# Substitutions in a minibinder against a Bacillales tetratricopeptide repeat protein

The target is a tetratricopeptide repeat protein from Bacillales.

Target sequence: MKRLQQAIDMRREGDIAESTALLESIEEKDGRIYFECAWNYSILANARQAIDNYKQAIEQGLPKDLLKKAYMDLACNYFELHQYKQAERILDKGICEFGDSEAFRAMATIADYKLGKPKHAIVDLMQLLLDPKPSKEIAKYKTELMHYVQR

Starting binder: NDELEKEAEELYKELKELVIKAIKLLDNDDGDDDDDKKKLENIFEEIFDKVWVFFGILRRLEFQ

In silico complex, binder last:
Amino acid sequence: MKRLQQAIDMRREGDIAESTALLESIEEKDGRIYFECAWNYSILANARQAIDNYKQAIEQGLPKDLLKKAYMDLACNYFELHQYKQAERILDKGICEFGDSEAFRAMATIADYKLGKPKHAIVDLMQLLLDPKPSKEIAKYKTELMHYVQR
Amino acid sequence: NDELEKEAEELYKELKELVIKAIKLLDNDDGDDDDDKKKLENIFEEIFDKVWVFFGILRRLEFQ
Repeated sequence: MKRLQQAIDMRREGDIAESTALLESIEEKDGRIYFECAWNYSILANARQAIDNYKQAIEQGLPKDLLKKAYMDLACNYFELHQYKQAERILDKGICEFGDSEAFRAMATIADYKLGKPKHAIVDLMQLLLDPKPSKEIAKYKTELMHYVQR
Repeated sequence: NDELEKEAEELYKELKELVIKAIKLLDNDDGDDDDDKKKLENIFEEIFDKVWVFFGILRRLEFQ
């Protein structure tokens, strides 16, 4: 606990490498410690280490607010590595658990586009831009868009 | 933050217009018109460049 808080304070002061070294020195890592390591590795632009640590954090268990951040940051680090399929999988989990998040949904449309699925990406984007009352212009194309999705 | 929300609302409106344009091109796609394929590719690129900006704003609003 004391070393965890010291590492967080070091990160806030800009001592990211020192914060990371302190966290790595903790032998019995739990989900929170993995989460803080992953956050530091993201700041350091070490996407591989950030991914590995976020996956461990999620596996060990996180409170819902940290879990939401972990899913988002994990997806962002997959994007840095151009691993859009893995990003899509994590974003689907984020949407399932945090279904009202426009950020997860927006990023998922970009992942679909990067994966060479532009028609799916447009459908996902249209659904994001449709709140419960879509604009008249988009609504009139809804039937034809569903036709393209079913093809 | 009111400024971020206003910027998001403006992007939302722009994206709606671009999506309608893209749907119209998809509806008229005969499959073999090179001008229509290029227009569609250009519109998709513009859309998803803007979605990336929109995502950045949404992330700041939702995740601090």

All structures and binding effects described here come from computation rather than measurement.

1. Does K16L, which replaces a first-helix lysine lying against the target's Leu129 and Ile138, improve binding? No, predicted binding stays about the same, and the starting binder remains the running best. Leucine keeps the contact with Ile138 but loses Leu129, which suggests that the lysine's charge is dispensable.

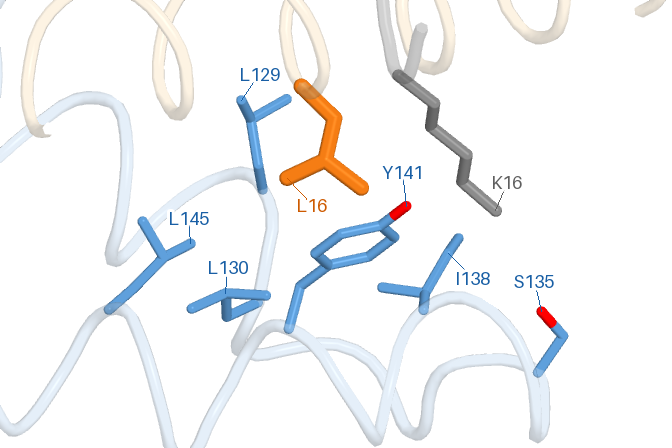
K16L near the target's Leu129 and Ile138, with the old side chain in gray, the new one in orange and target residues in blue. Each close-up shows one of several predicted models, with close polar atoms joined by dashes; some don't hold up in repeat predictions, and the text doesn't count them.

2. The binder's Phe55, on the second helix, sits among the target's Met72, Cys76, Ala103 and Met107. How does F55Y compare with the running best? It is predicted to fall far short. The complex cannot be modelled reliably, but tyrosine adds only a hydroxyl, and this largely nonpolar pocket probably lacks the room or a hydrogen-bond partner for it.

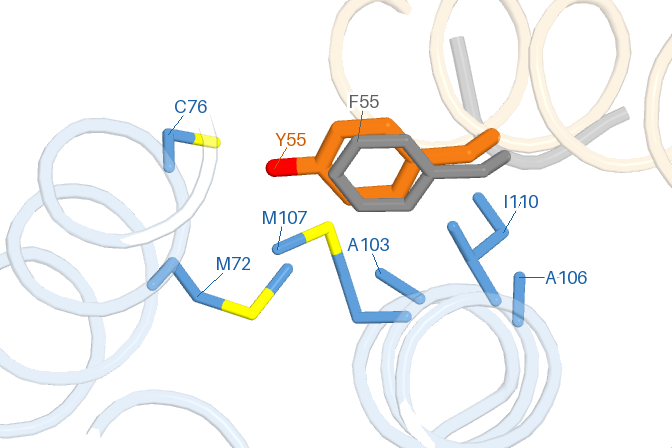
F55Y with the target's Met72, Cys76, Ala103 and Met107.

3. Also on the second helix, Phe48 touches the target's Thr109, Tyr113, Ala121 and Ile122. Is F48R harmful or helpful? Very harmful, by prediction, and no dependable binding arrangement emerges. Arginine would bring a charge into a mostly greasy patch, where shedding its surrounding water is likely to be costly.

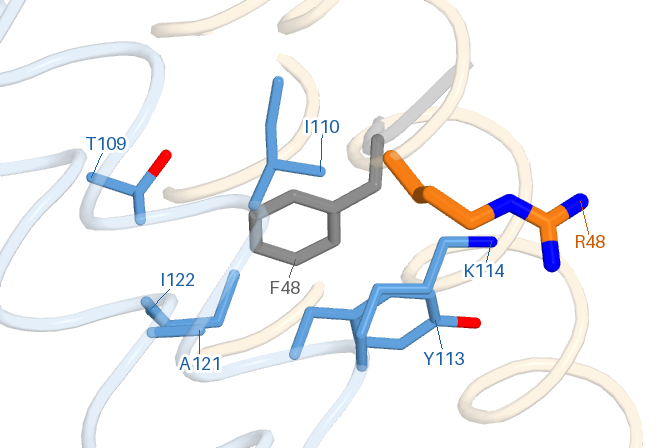
F48R laid onto the earlier design's pose, beside the target's Thr109, Tyr113, Ala121 and Ile122.

4. If the same ring were traded for a small nonpolar side chain with F48V, would the binder lose grip? Yes, its predicted grip loosens greatly. Valine reaches only the target's Ile110 and Tyr113, and the binder's Leu58, Arg59 and Glu62 lose contacts farther along the helix. Position 48 seems to need bulk as well as hydrophobicity.

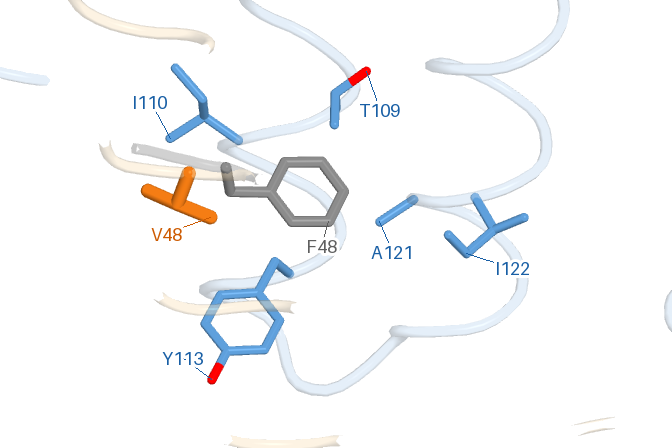
F48V with the target's Ile110, Tyr113 and Ile122.

5. The binder's Arg59, late in the second helix, forms a salt bridge with the target's Asp73 and leans on Met72. What happens with R59M? Predicted binding deteriorates sharply, and the binder's placement becomes uncertain. Methionine is long and flexible but cannot pair with aspartate, so the missing salt bridge is the likely cause.

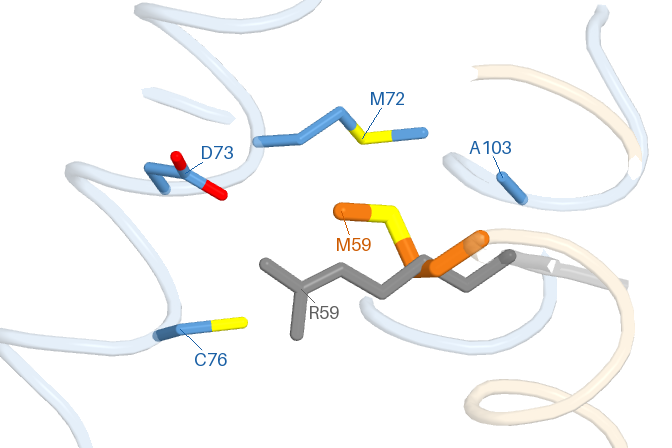
R59M with the target's Met72 and Asp73.

6. Phe63, in the binder's tail, rests against the target's Lys68, Lys69, Met72 and Phe104. What does F63Q do to complex formation? It is predicted to disfavor it strongly. There is no trustworthy structure to inspect, but a polar amide is probably a poor replacement for a ring that covers nonpolar side chains and the carbon stems of lysines.

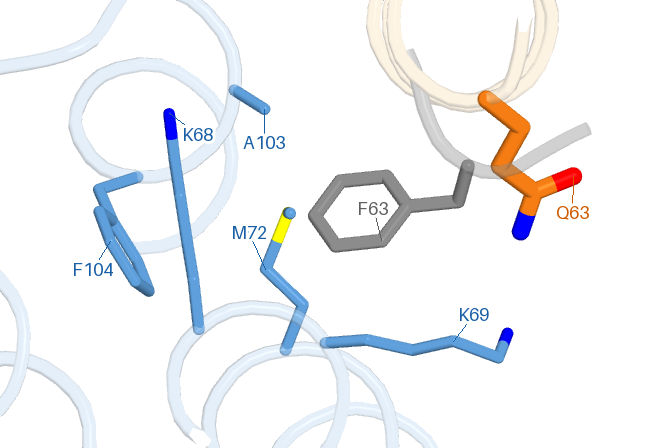
F63Q with the target's Lys68, Lys69, Met72 and Phe104.

7. Does L58F, enlarging a second-helix leucine that meets the target's Glu102 and Ala103, make a better binder? No, modelled binding is much worse. The ring touches the same residues, and the binder gains contacts with the target's Glu137 and Thr109. However, its Phe48 parts from the target's Ile122 and its Arg59 from Met72, so the extra bulk may unsettle the helix's fit.

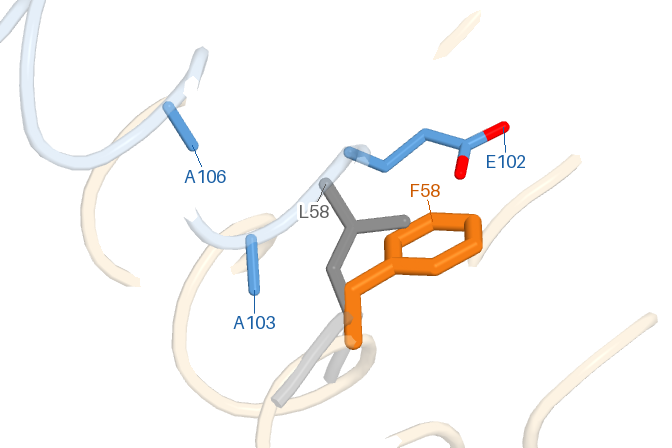
L58F with the target's Glu102, Ala103 and Ala106.

8. On the binder's first helix, Leu15 lies against the target's Leu129. How does L15R measure up to the running best? It is expected to underperform by a wide margin. No convincing complex is found, plausibly because a charged group disrupts the hydrophobic pairing of two leucines.

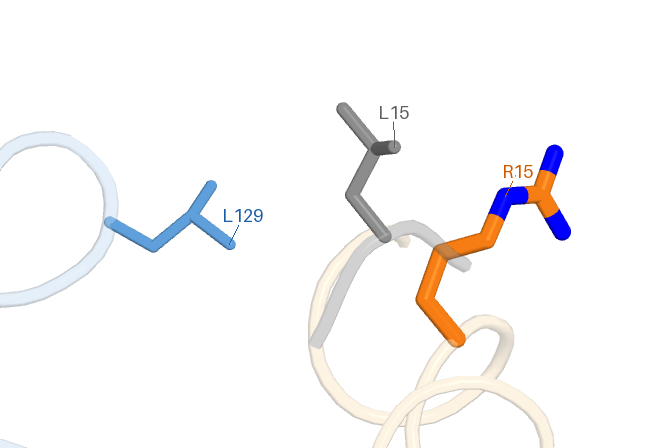
L15R laid onto the earlier design's pose, beside the target's Leu129.

9. A turn away, the binder's Tyr12 also touches the target's Leu129 and hydrogen-bonds to its backbone. Does Y12F help or harm the complex? It is predicted to do serious harm, leaving the binding mode unresolved. Only the hydroxyl is removed, so a bulky ring here may be tolerable only when a hydrogen bond holds it in place.

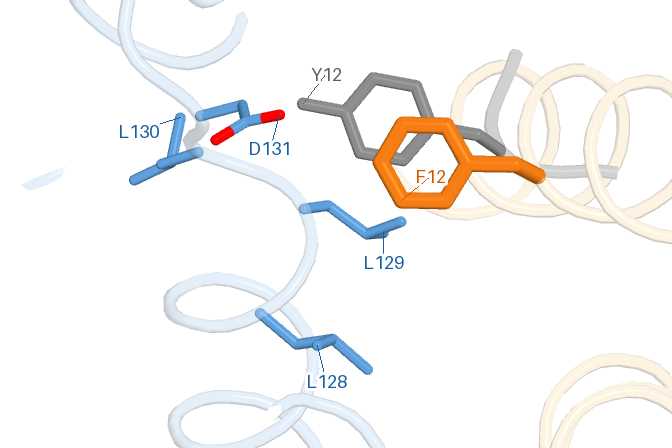
Y12F with the target's Leu128, Leu129 and Leu130.

10. Would R59E, reversing the charge of the arginine that contacts the target's Asp73 and Met72, cost the binder its grip? Yes, the computed grip is far looser, with no reliable pose. Glutamate would probably repel Asp73. Together with R59M, this points to a need for positive charge at this position.

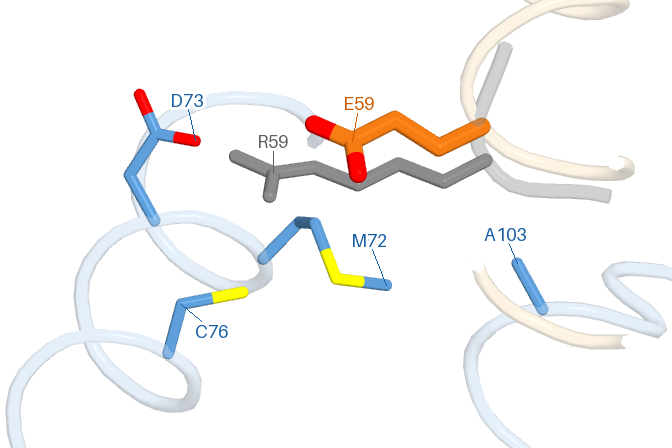
R59E laid onto the earlier design's pose, beside the target's Met72 and Asp73.

11. Lys24, on the binder's first helix, only grazes the target's Tyr141. What happens to binding with K24E? It is predicted to deteriorate badly. The glutamate makes no consistent contact with the target, and the contacts alone do not explain so large a loss.

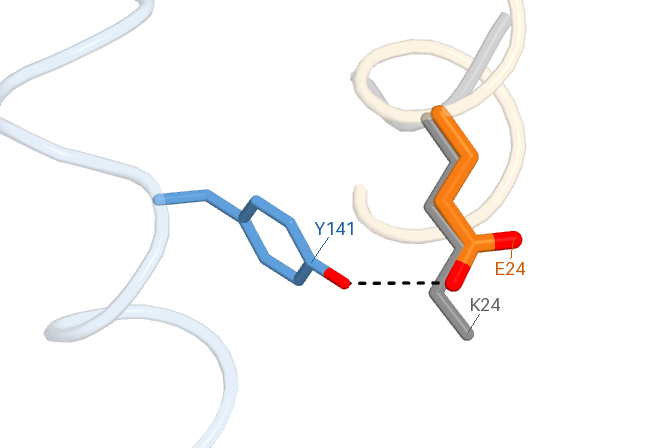
K24E with the target's Tyr141.

12. How does K16R, which keeps the binder's positive charge beside the target's Leu129 and Ile138, affect complex formation? It is predicted to leave it essentially unaffected. Arginine retains both contacts and adds a hydrogen bond to the backbone of Leu129. That bond may simply replace one with water, bringing little net gain.

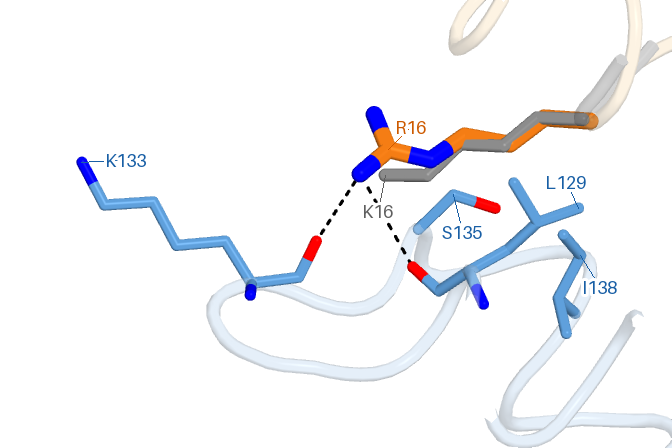
K16R with the target's Leu129 and Ile138.

13. Phe44, on the binder's second helix, contacts the target's Tyr113, Pro118 and Ile122. Does F44I strengthen binding? No, predicted binding is about level, so the starting binder is still the running best. Isoleucine keeps the same partners, suggesting that a ring is optional here. Elsewhere, the binder gains contacts with the target's Lys133 and loses one with Ala106.

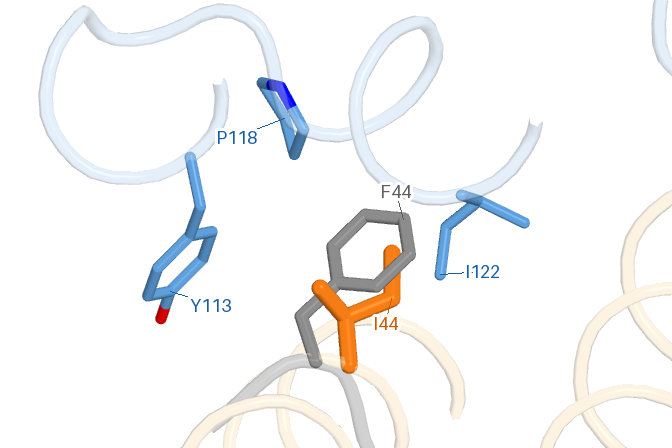
F44I with the target's Tyr113, Pro118 and Ile122.

14. Y12A removes both the ring and the hydroxyl with which the binder's Tyr12 holds the target's Leu129. How does it compare with the running best? It is predicted to outperform it, and is carried forward. Alanine only brushes Leu129, while the binder's Phe54 now meets that leucine and its Val51 loses the target's Ala106. Given Y12F, one reading is that an unanchored ring gets in the way, whereas removing it lets the binder settle differently.

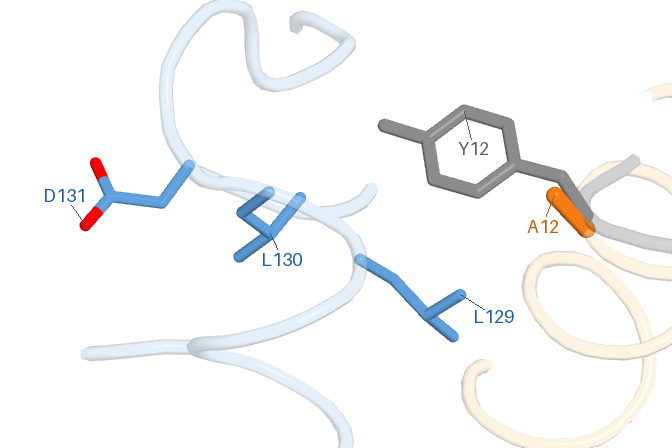
Y12A with the target's Leu129, Leu130 and Asp131.

15. The binder's Glu45, on the second helix, makes only glancing contact with the target's Tyr113. Is adding E45A helpful or harmful? Neither: the prediction is roughly neutral, and the substitution is not kept. Alanine's contact is just as faint, as might be expected at the rim of an interface.

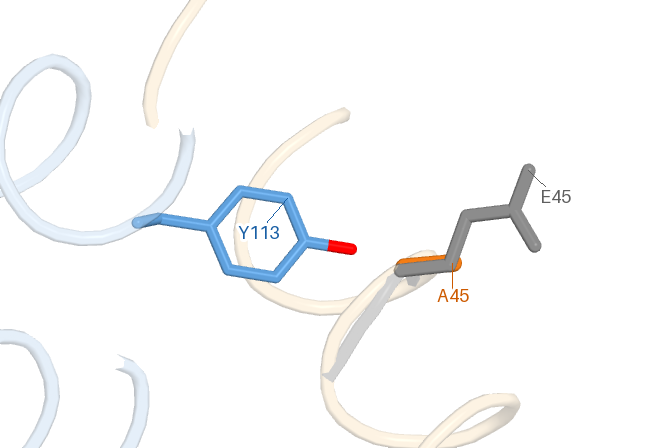
E45A with the target's Tyr113.

16. With Ala12 in place, the binder's Lys16 still lies against the target's Leu129 and Ile138. Would K16L now loosen its grip? No, the predicted grip tightens, and this design becomes the running best. Leucine nestles among the target's Leu129, Leu130, Ile138 and Tyr141. The binder's Glu9 and Glu17 gain hydrogen bonds to the target's Ser135 and Tyr141, and its Lys13 forms a salt bridge with Glu137. Some packing on the target's Leu125 and Leu145 is lost, but the binder's Asp27 escapes the like charge of Glu144. Since K16L is neutral alongside Tyr12, the smaller Ala12 probably allows a shift of the first helix that leucine can exploit.

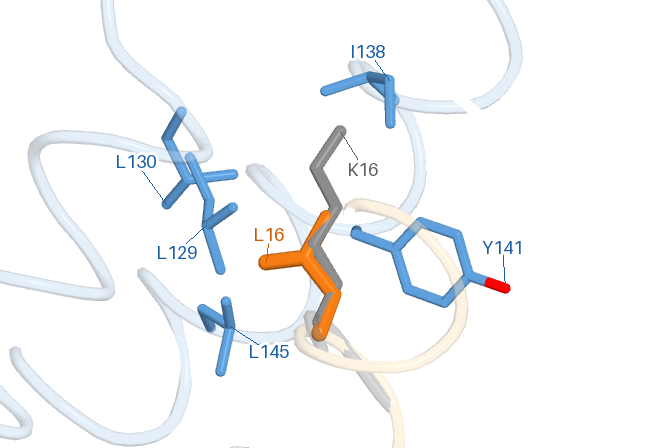
K16L with the old binder laid onto the new pose, beside the target's Leu129, Leu130, Ile138 and Tyr141.

The best design overall carries Y12A and K16L and is predicted to bind better than the starting binder: NDELEKEAEELAKELLELVIKAIKLLDNDDGDDDDDKKKLENIFEEIFDKVWVFFGILRRLEFQ

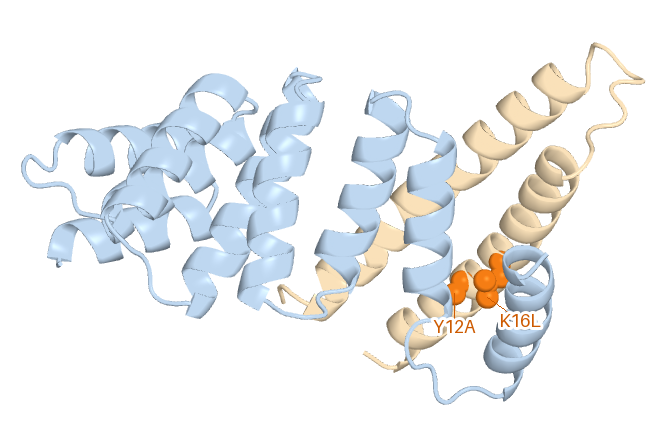
The final complex, with the target in pale blue, the binder in pale orange and the side chains changed by Y12A and K16L as orange spheres.

The predictions favor a binder whose second helix and tail supply large hydrophobic anchors. Phe48 covers the patch around the target's Tyr113 and Ile122, while Phe55 and Phe63 flank its Met72. Next to them, the binder's position 59 favors a positive side chain that reaches the target's Asp73. Position 58 prefers leucine to a larger ring, whereas position 44 accepts either phenylalanine or isoleucine.

On the first helix, the predictions favor nonpolar side chains around the target's Leu129: leucine at 15, a small alanine at 12 and, once that alanine is present, leucine at 16. They argue against adding polarity to the aromatic anchors, shrinking Phe48, putting a charge like arginine's at 15, leaving a ring without its hydroxyl at 12, removing the positive charge at 59 or reversing it at 24.